A nanobody against the flagellar protein FlgN

A surface built from helices sets hydrophobic side chains right beside charged ones. A binder has to cover the first kind without stripping water from the second, unless it offers a polar partner in exchange. The site on flagellar protein FlgN from Lachnospiraceae poses this problem, and the binder here is a nanobody. All structures and binding effects described are inferred by computation, and none has been measured.

Target sequence: MENQTIHKLKELTEERKQLFEEYLQITRELTGLREEDVERITAGIGQREALAARIDVMTEECRAVCSTYGEEVGQQEGKLQAILQCGADFSLLREEEKELFLLCQSVNRLLAEIQDLNGLLHRNFQDIRKRLQESIRRNNTDSKFAGYLNQMNYGASKGVLYDSRK

Starting design: QVQLVESGGGMVQPGGSLRLSCAASGFYFSFSPMSWVRRAPGKGPEWVSTISYDGFSTDYADSVKGRFTISRDNAKNTLYLQMNSLKPEDTALYYCAKSRGISSTEPAYWGQGTQVTVSS

Modelled complex:
């Protein structure tokens, strides 16, 4: 029962790890692109968005597994959540729990690397936007790429109106 | 664990400006879409603005579009709301909200809010 739950969480976490590895690879590729790479930049951003949506599905499945376990055994899910968040005391974990914890730590290292690259990428894209805006003013250049950049800064994220009575 | 602390509210006259800040901790800020939500006296919550986890996409309620600007500094784990051309109807308690996921913008965690009062 508990081992089945931990095994399922390991399975979901391995899938999340692979998705974050793909996300990292795309992010690395994006950091080397310049204003002449508009189609590749647009595609890479779209690929990251698709991966983020898939990661959210896996994250919600992890949350549901933890919630179901807590209800079935009549205990809070706090230990499993602490393991998933890399906040558990490793010395107090059972063997299967240690394996999950180490896997979560490896995901955490991917997240830290992606966060560093996202900061760099954001600044690089702001610089590219500036150069393209100047180039458009001088040389009557490709307004299609300027449209993509404006979409990135002013585009519709699908905002969700929600009830705060949670 | 998750902590969101809003600041920068105050009293201003119509046409004035304020910049709200939200200090975030206890989660990976740069992987979380963030939102501003406000609650006016006697009203329910009203969504104001959302920014994607990486800051590339933003969206605004029609009532604030063109006057408010959401931004984030992922290095400082801080969310901002620049409010210009303030009107009496902008008077509200403003909350910083963290999303449930990376792609999903559905708010799941809330700060305690900072009061903005616009009065003549």
């Amino acid at each position: 029962m508990e081992n089945q739950t931990i095994h399922k969480l390991k399975e979901l976490t391995e899938e999340r790890k692979q998705l974050f590895e793909e996300y990292l690879q795309i992010t690395r590729e994006l950091t080397g692109l310049r204003e002449e790479d508009v189609e590749r930049i647009t595609a890479g951003i779209g690929q990251r968005e698709a991966l983020a949506a898939r990661i959210d599905v896996m994250t919600e499945e992890c949350r549901a597994v933890c919630s179901t376990y807590g209800e079935e055994v009549g205990q809070q899910e706090g230990k499993l959540q602490a393991i998933l968040q890399c906040g558990a005391d490793f010395s107090l974990l059972r063997e299967e729990e240690k394996e999950l914890f180490l896997l979560c730590q490896s995901v955490n290292r991917l997240l830290a690397e992606i966060q560093d690259l996202n900061g760099l990428l954001h600044r690089n894209f702001q610089d590219i936007r500036k150069r393209l805006q100047e180039s458009i003013r001088r040389n009557n250049t490709d307004s299609k790429f300027a449209g993509y950049l404006n979409q990135m800064n002013y585009g519709a994220s699908k905002g969700v109106l929600y009830d705060s009575r949670k | 664990q998750v902590q969101l602390v809003e600041s920068g509210g105050g009293m201003v006259q119509p046409g004035g400006s304020l910049r709200l800040s939200c200090a975030a901790s206890g989660f990976y800020f740069s992987f979380s879409p963030m939102s501003w939500v406000r609650r006016a006296p006697g009203k329910g919550p009203e969504w104001v603005s959302t920014i994607s986890y990486d800051g590339f996409s933003t969206d605004y309620a029609d009532s604030v579009k063109g006057r408010f600007t959401i931004s984030r500094d992922n290095a400082k784990n801080t969310l901002y709301l620049q409010m210009n051309s303030l009107k009496p109807e902008d008077t509200a308690l403003y909350y910083c909200a963290k999303s449930r996921g990376i792609s999903s913008t559905e708010p799941a965690y809330w700060g305690q809010g900072t009061q903005v009062t616009v009065s003549s």

Residues are numbered sequentially along each chain, not by an antibody scheme. In the starting model, the binder's CDR1 loop lies against target Leu111 and Gln115, CDR2 reaches target Tyr23, Arg48 and His122, and CDR3 follows the target helix bearing Ala52, Asp56 and Glu60. Each variant is made from, and compared with, the best design so far, called the working design.

The G101S variant shows greatly reduced predicted binding and is set aside. Gly101 in CDR3 only grazes target Asp56, yet with serine the binder cannot be placed reliably. The loop may need a backbone conformation or a close approach that glycine allows.

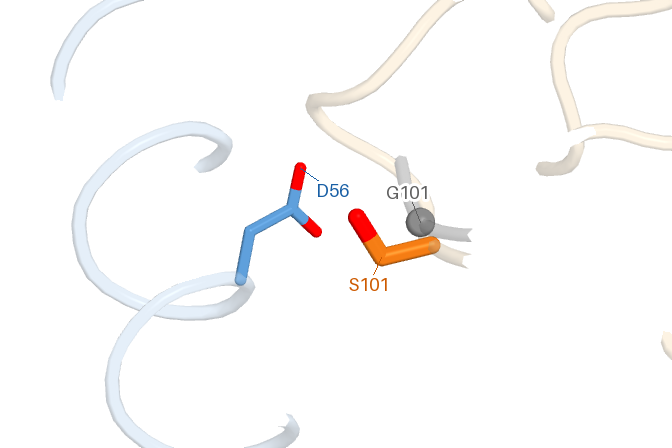
G101S laid onto the earlier pose near target Asp56, with the old residue gray, the new one orange and target residues blue. Here and below, any dashes link polar atoms that lie close in one sampled model; the discussion ignores those that don't recur across predictions.

Y28K/S57R is predicted to leave the binder holding the target more tightly, and becomes the working design. In CDR1, Lys28 keeps the tyrosine's contact with target Leu111 but gives up the packing and hydrogen bond at Asn108. In CDR2, Ser57 makes a backbone hydrogen bond with target Met152, whereas Arg57 forms a salt bridge with target Glu49 and rests against Val160 and Tyr162. The pose shifts, and binder Phe56 trades target Met152 for Arg48. The new charge pair is a plausible source of the gain, but neither change is tested alone.

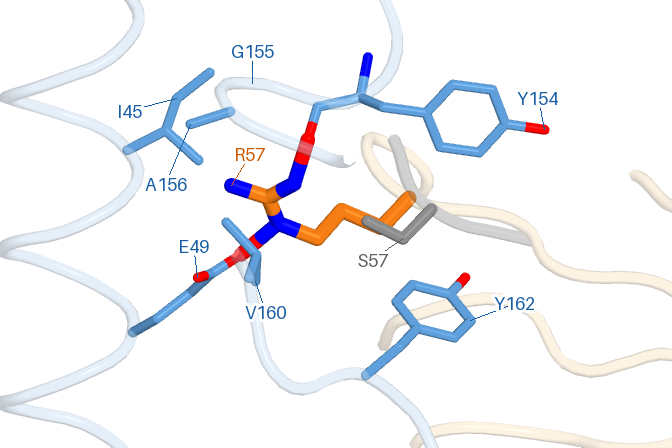
S57R with target Glu49, Val160 and Tyr162.

The I102Y variant is expected to associate far less readily than the working design. Ile102 in CDR3 touches target Phe20 while its backbone hydrogen-bonds to Asp56. With tyrosine, no dependable pose emerges, which suggests that this hydrophobic spot cannot take a large ring with a polar tip.

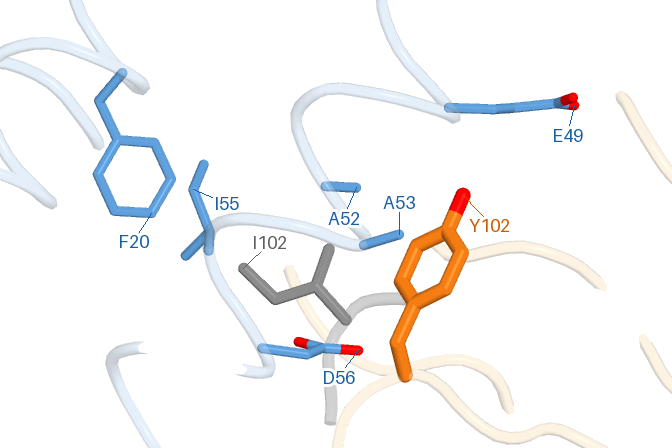
I102Y laid onto the earlier pose, with target Phe20, Ala52, Ile55 and Asp56.

Predicted binding under D59W is severely impaired. Asp59 in CDR2 has no lasting target contact, while the tryptophan lies against target Gly46, Gln47 and Ala50 in a different pose. The large ring seems to win its contacts at the expense of a better overall arrangement.

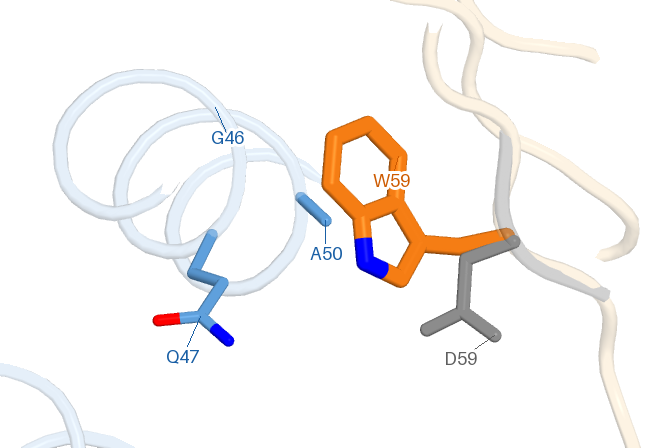
D59W, with the old binder laid onto the new pose, beside target Gly46, Gln47 and Ala50.

The R100K/E106Q variant falls far short of the working design in computed binding. In CDR3, Arg100 forms a salt bridge with target Glu60 and a backbone hydrogen bond to Arg63, while Glu106 has no steady partner. The variant has no reliable pose. Lysine keeps the charge but may miss the geometry of arginine's broad guanidinium group, although the second change could also be responsible.

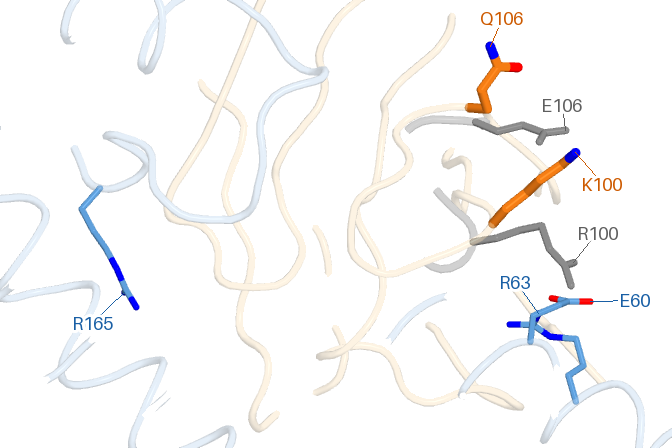
R100K/E106Q with target Glu60, Arg63 and Arg165.

R57T/S104N has essentially no effect on predicted binding and is not carried forward. Thr57 replaces the arginine's salt bridge with a backbone hydrogen bond to target Asn153, and in the shifted pose binder Phe56 leaves target Arg48. In CDR3, Asn104 keeps the serine's backbone bond to target Asp56. The bridge to Glu49 thus appears replaceable, at least in this combination.

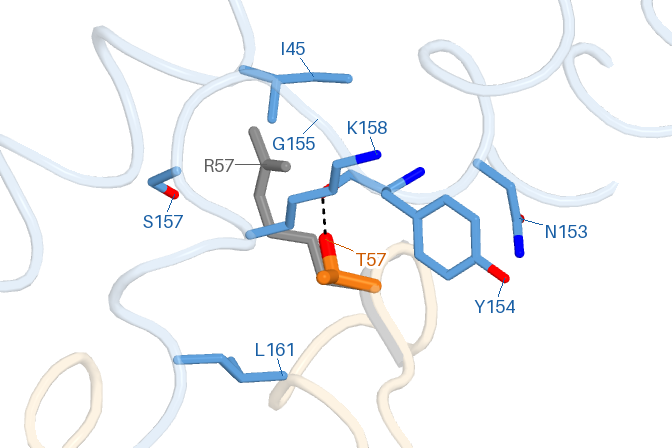
R57T with target Ile45, Asn153 and Tyr154.

The F56Y/R57S variant shows much weaker modelled binding. In the working design, Phe56 nestles among target Arg48, Leu121, His122 and Phe125, and Arg57 pairs with target Glu49. The variant cannot be positioned with confidence. It adds a hydroxyl at a largely hydrophobic patch and removes a charge pair, and either could contribute.

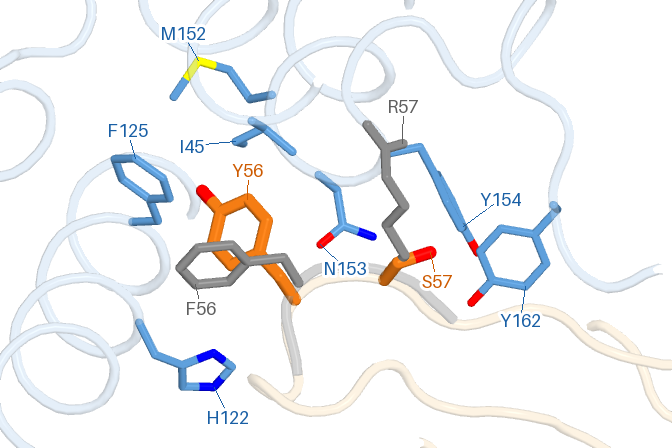
F56Y/R57S laid onto the earlier pose, with target Ile45, His122 and Phe125.

S30G is expected to tighten the binder's hold, and joins the working design. Ser30 in CDR1 touches and hydrogen-bonds to target Gln115, whereas glycine makes no steady contact. Binder Phe56 also loses its contact with target Arg48. These losses do not explain the gain, though glycine may let the loop settle more comfortably.

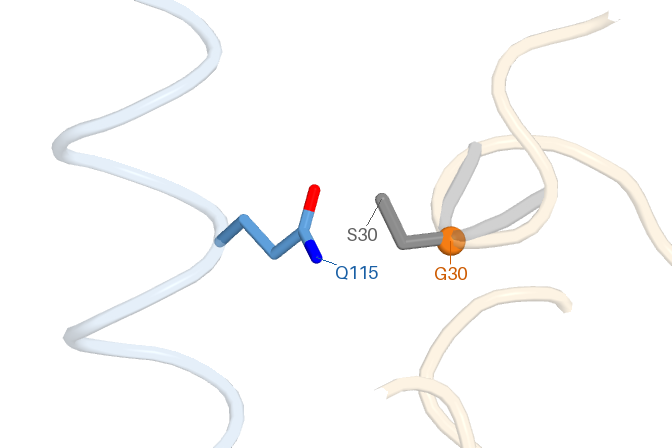
S30G with target Gln115.

The R57M/D59E variant is predicted to associate less readily. Met57 lies against target Met152 and cannot form the arginine's salt bridge to Glu49. Asp59 brushes target Lys158, but Glu59 finds no lasting partner. The pose moves and binder Phe56 parts from target Phe125, so the cost may lie in packing as well as charge.

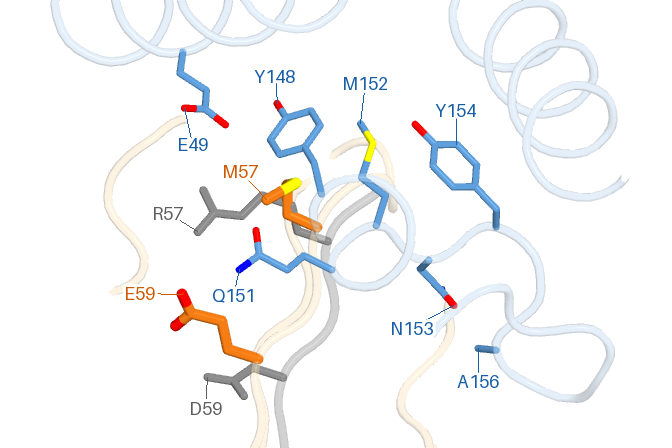
R57M/D59E with target Glu49, Met152 and Asn153.

Computed binding under Y53F is improved, and the change is kept. This CDR2 ring still rests on target Tyr23, although removing the hydroxyl ends its hydrogen bond to that residue. Binder Ile102 also gains contact with target Ile55. An interfacial hydroxyl must repay the cost of leaving water, and this one may not have done so.

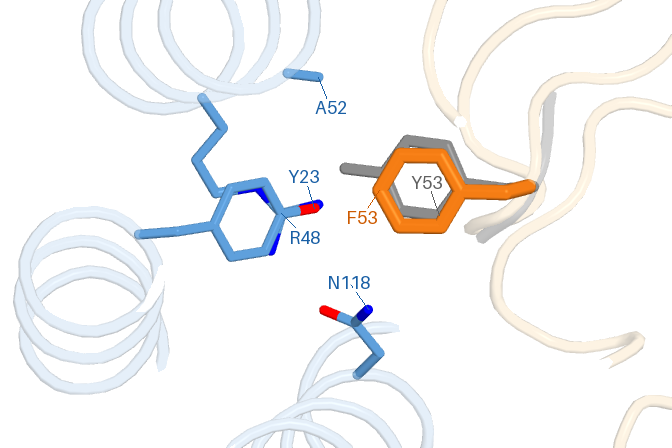
Y53F with target Tyr23, Arg48, Ala52 and Asn118.

The T58H variant roughly matches the working design in predicted binding and is not adopted. Thr58 in CDR2 has no steady contact, and histidine only skims target Tyr154 and Gly155. The position appears peripheral to the interface.

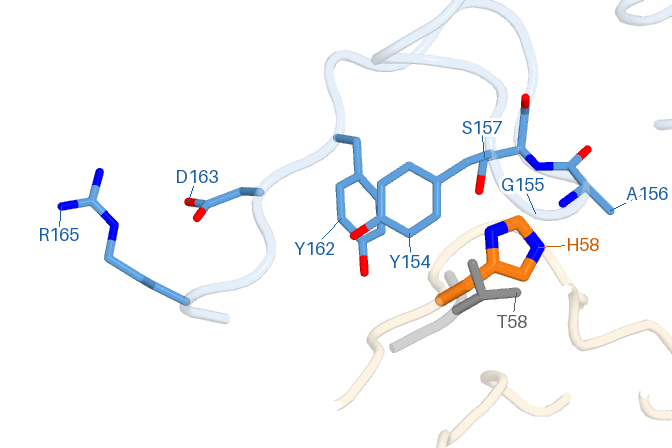
T58H with target Tyr154 and Gly155.

D54L/G55Y sharply weakens predicted binding. Asp54 in CDR2 hydrogen-bonds to target Tyr23 and forms a salt bridge with Arg48. Leucine is similar in shape but can do neither, and makes only glancing contacts. Tyr55 leans on target His122, which the glycine hardly reaches, and the pose shifts. Loss of the carboxylate is a likely cause, though the added bulk next door may share in it.

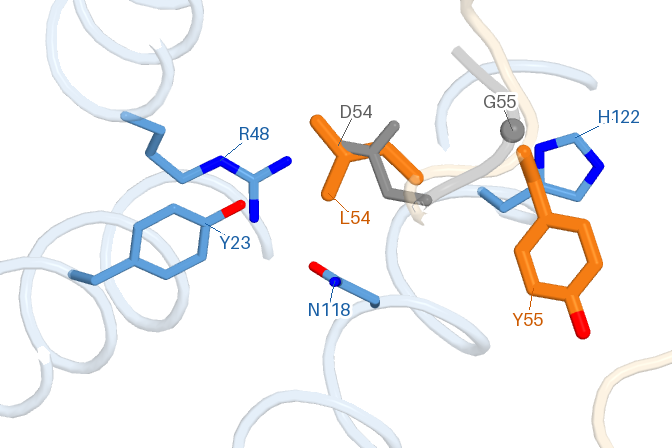
D54L/G55Y with target Tyr23, Arg48, Asn118 and His122.

The F31Y/R100N variant shows a large drop in computed binding. Phe31 in CDR1 covers target Leu111, Ile114 and Gln115, while tyrosine gives up Ile114 and hydrogen-bonds to the backbone of Ala112. The short, neutral Asn100 loses the arginine's links to target Glu60 and Arg63. As the pose shifts, binder Ser103 leaves target Ala53, and new contacts from binder Phe56 and Thr58 evidently do not compensate. Both replacements of Arg100 fare badly, but each comes with another change.

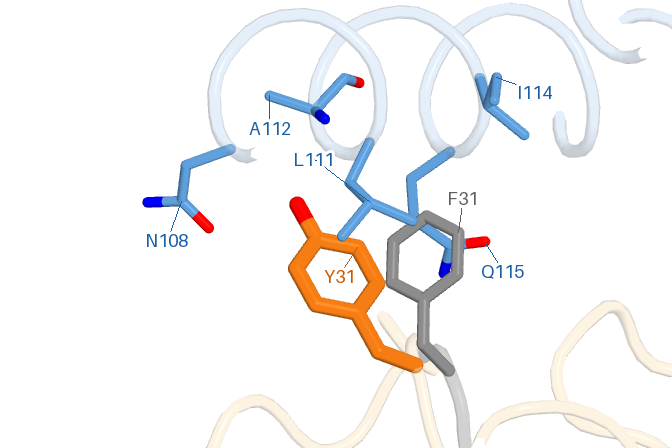
F31Y with target Leu111, Ala112, Ile114 and Gln115.

F56Q is predicted to leave the binder far more loosely attached. The phenylalanine contacts target Leu121, His122 and Phe125, of which glutamine keeps only Phe125. The pose shifts, bringing binder Thr105 to target Tyr162 and taking binder Ile102 off target Ile55. This single change suggests that a flexible amide is a poor substitute for a nonpolar ring on this patch.

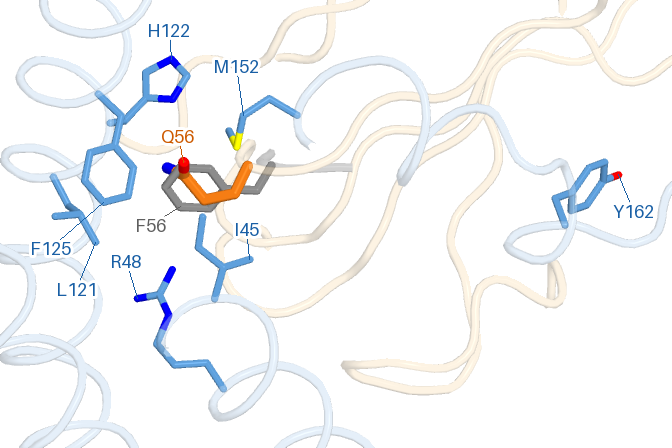
F56Q with target Leu121, His122 and Phe125.

The R57S/S103G variant is modelled as associating less readily. Ser57 still reaches target Glu49, but by a hydrogen bond instead of a salt bridge. In CDR3, Gly103 keeps the backbone bond to target Asp56 and loses the serine's packing against Ala52 and Ala53. The pose shifts, and either loss could account for the decline.

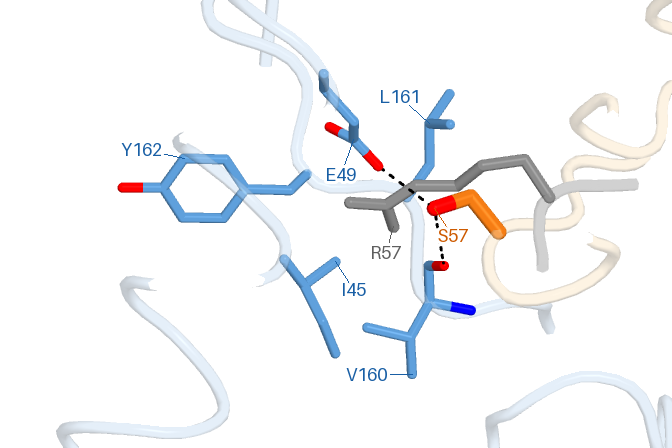
R57S with target Ile45, Glu49 and Tyr162.

Expected binding under F56Y/T105P is strongly impaired. Tyr56 stays on target Leu121 and Phe125, adds Ile45, and exchanges packing on His122 for a hydrogen bond to its backbone. In CDR3, Pro105 meets target Leu161, where threonine has no steady contact. Meanwhile binder Arg100 loses its bonds to target Glu60 and Arg63. Proline may distort the loop, but Tyr56 has now appeared in two poor variants and cannot be cleared.

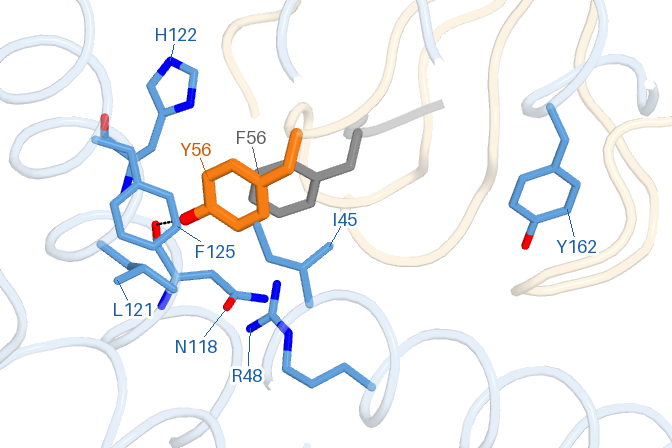
F56Y with target Ile45, Leu121, His122 and Phe125.

The best design overall carries Y28K/S30G/Y53F/S57R. It is predicted to bind far better than the start, with moderate confidence in the modelled interface.

Final design: QVQLVESGGGMVQPGGSLRLSCAASGFKFGFSPMSWVRRAPGKGPEWVSTISFDGFRTDYADSVKGRFTISRDNAKNTLYLQMNSLKPEDTALYYCAKSRGISSTEPAYWGQGTQVTVSS

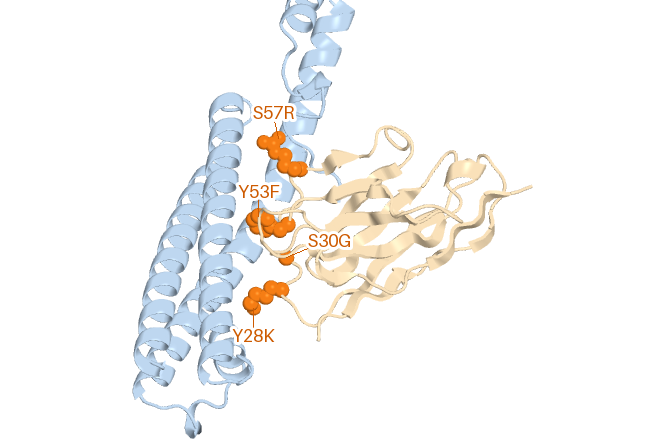
The whole final complex, with the target pale blue, the binder pale orange and side chains that differ from the start as orange spheres.

The predictions favor nonpolar side chains on the target's hydrophobic patches: binder Phe31 on Leu111 and Ile114, binder Phe53 on Tyr23, binder Phe56 on Leu121, His122 and Phe125, and binder Ile102 on Phe20, Ala52 and Ile55. Around these they favor complementary charges, with binder Asp54, Arg57 and Arg100 facing target Arg48, Glu49 and Glu60 respectively. The evidence for those charges comes from paired changes, and threonine can stand in at position 57 in one pairing. In the binder's loops, glycine is preferred to serine at positions 30 and 101, Lys28 is accommodated beside target Leu111, and the backbone from 102 to 104 holds target Asp56.

The predictions disfavor a polar amide at binder position 56, tyrosine at 102 and tryptophan at 59, along with combinations that remove Asp54 or detach Arg100. A new contact is no guarantee of a gain on this surface, and the favored designs keep the hydrophobic packing and the surrounding charge pairs in place together.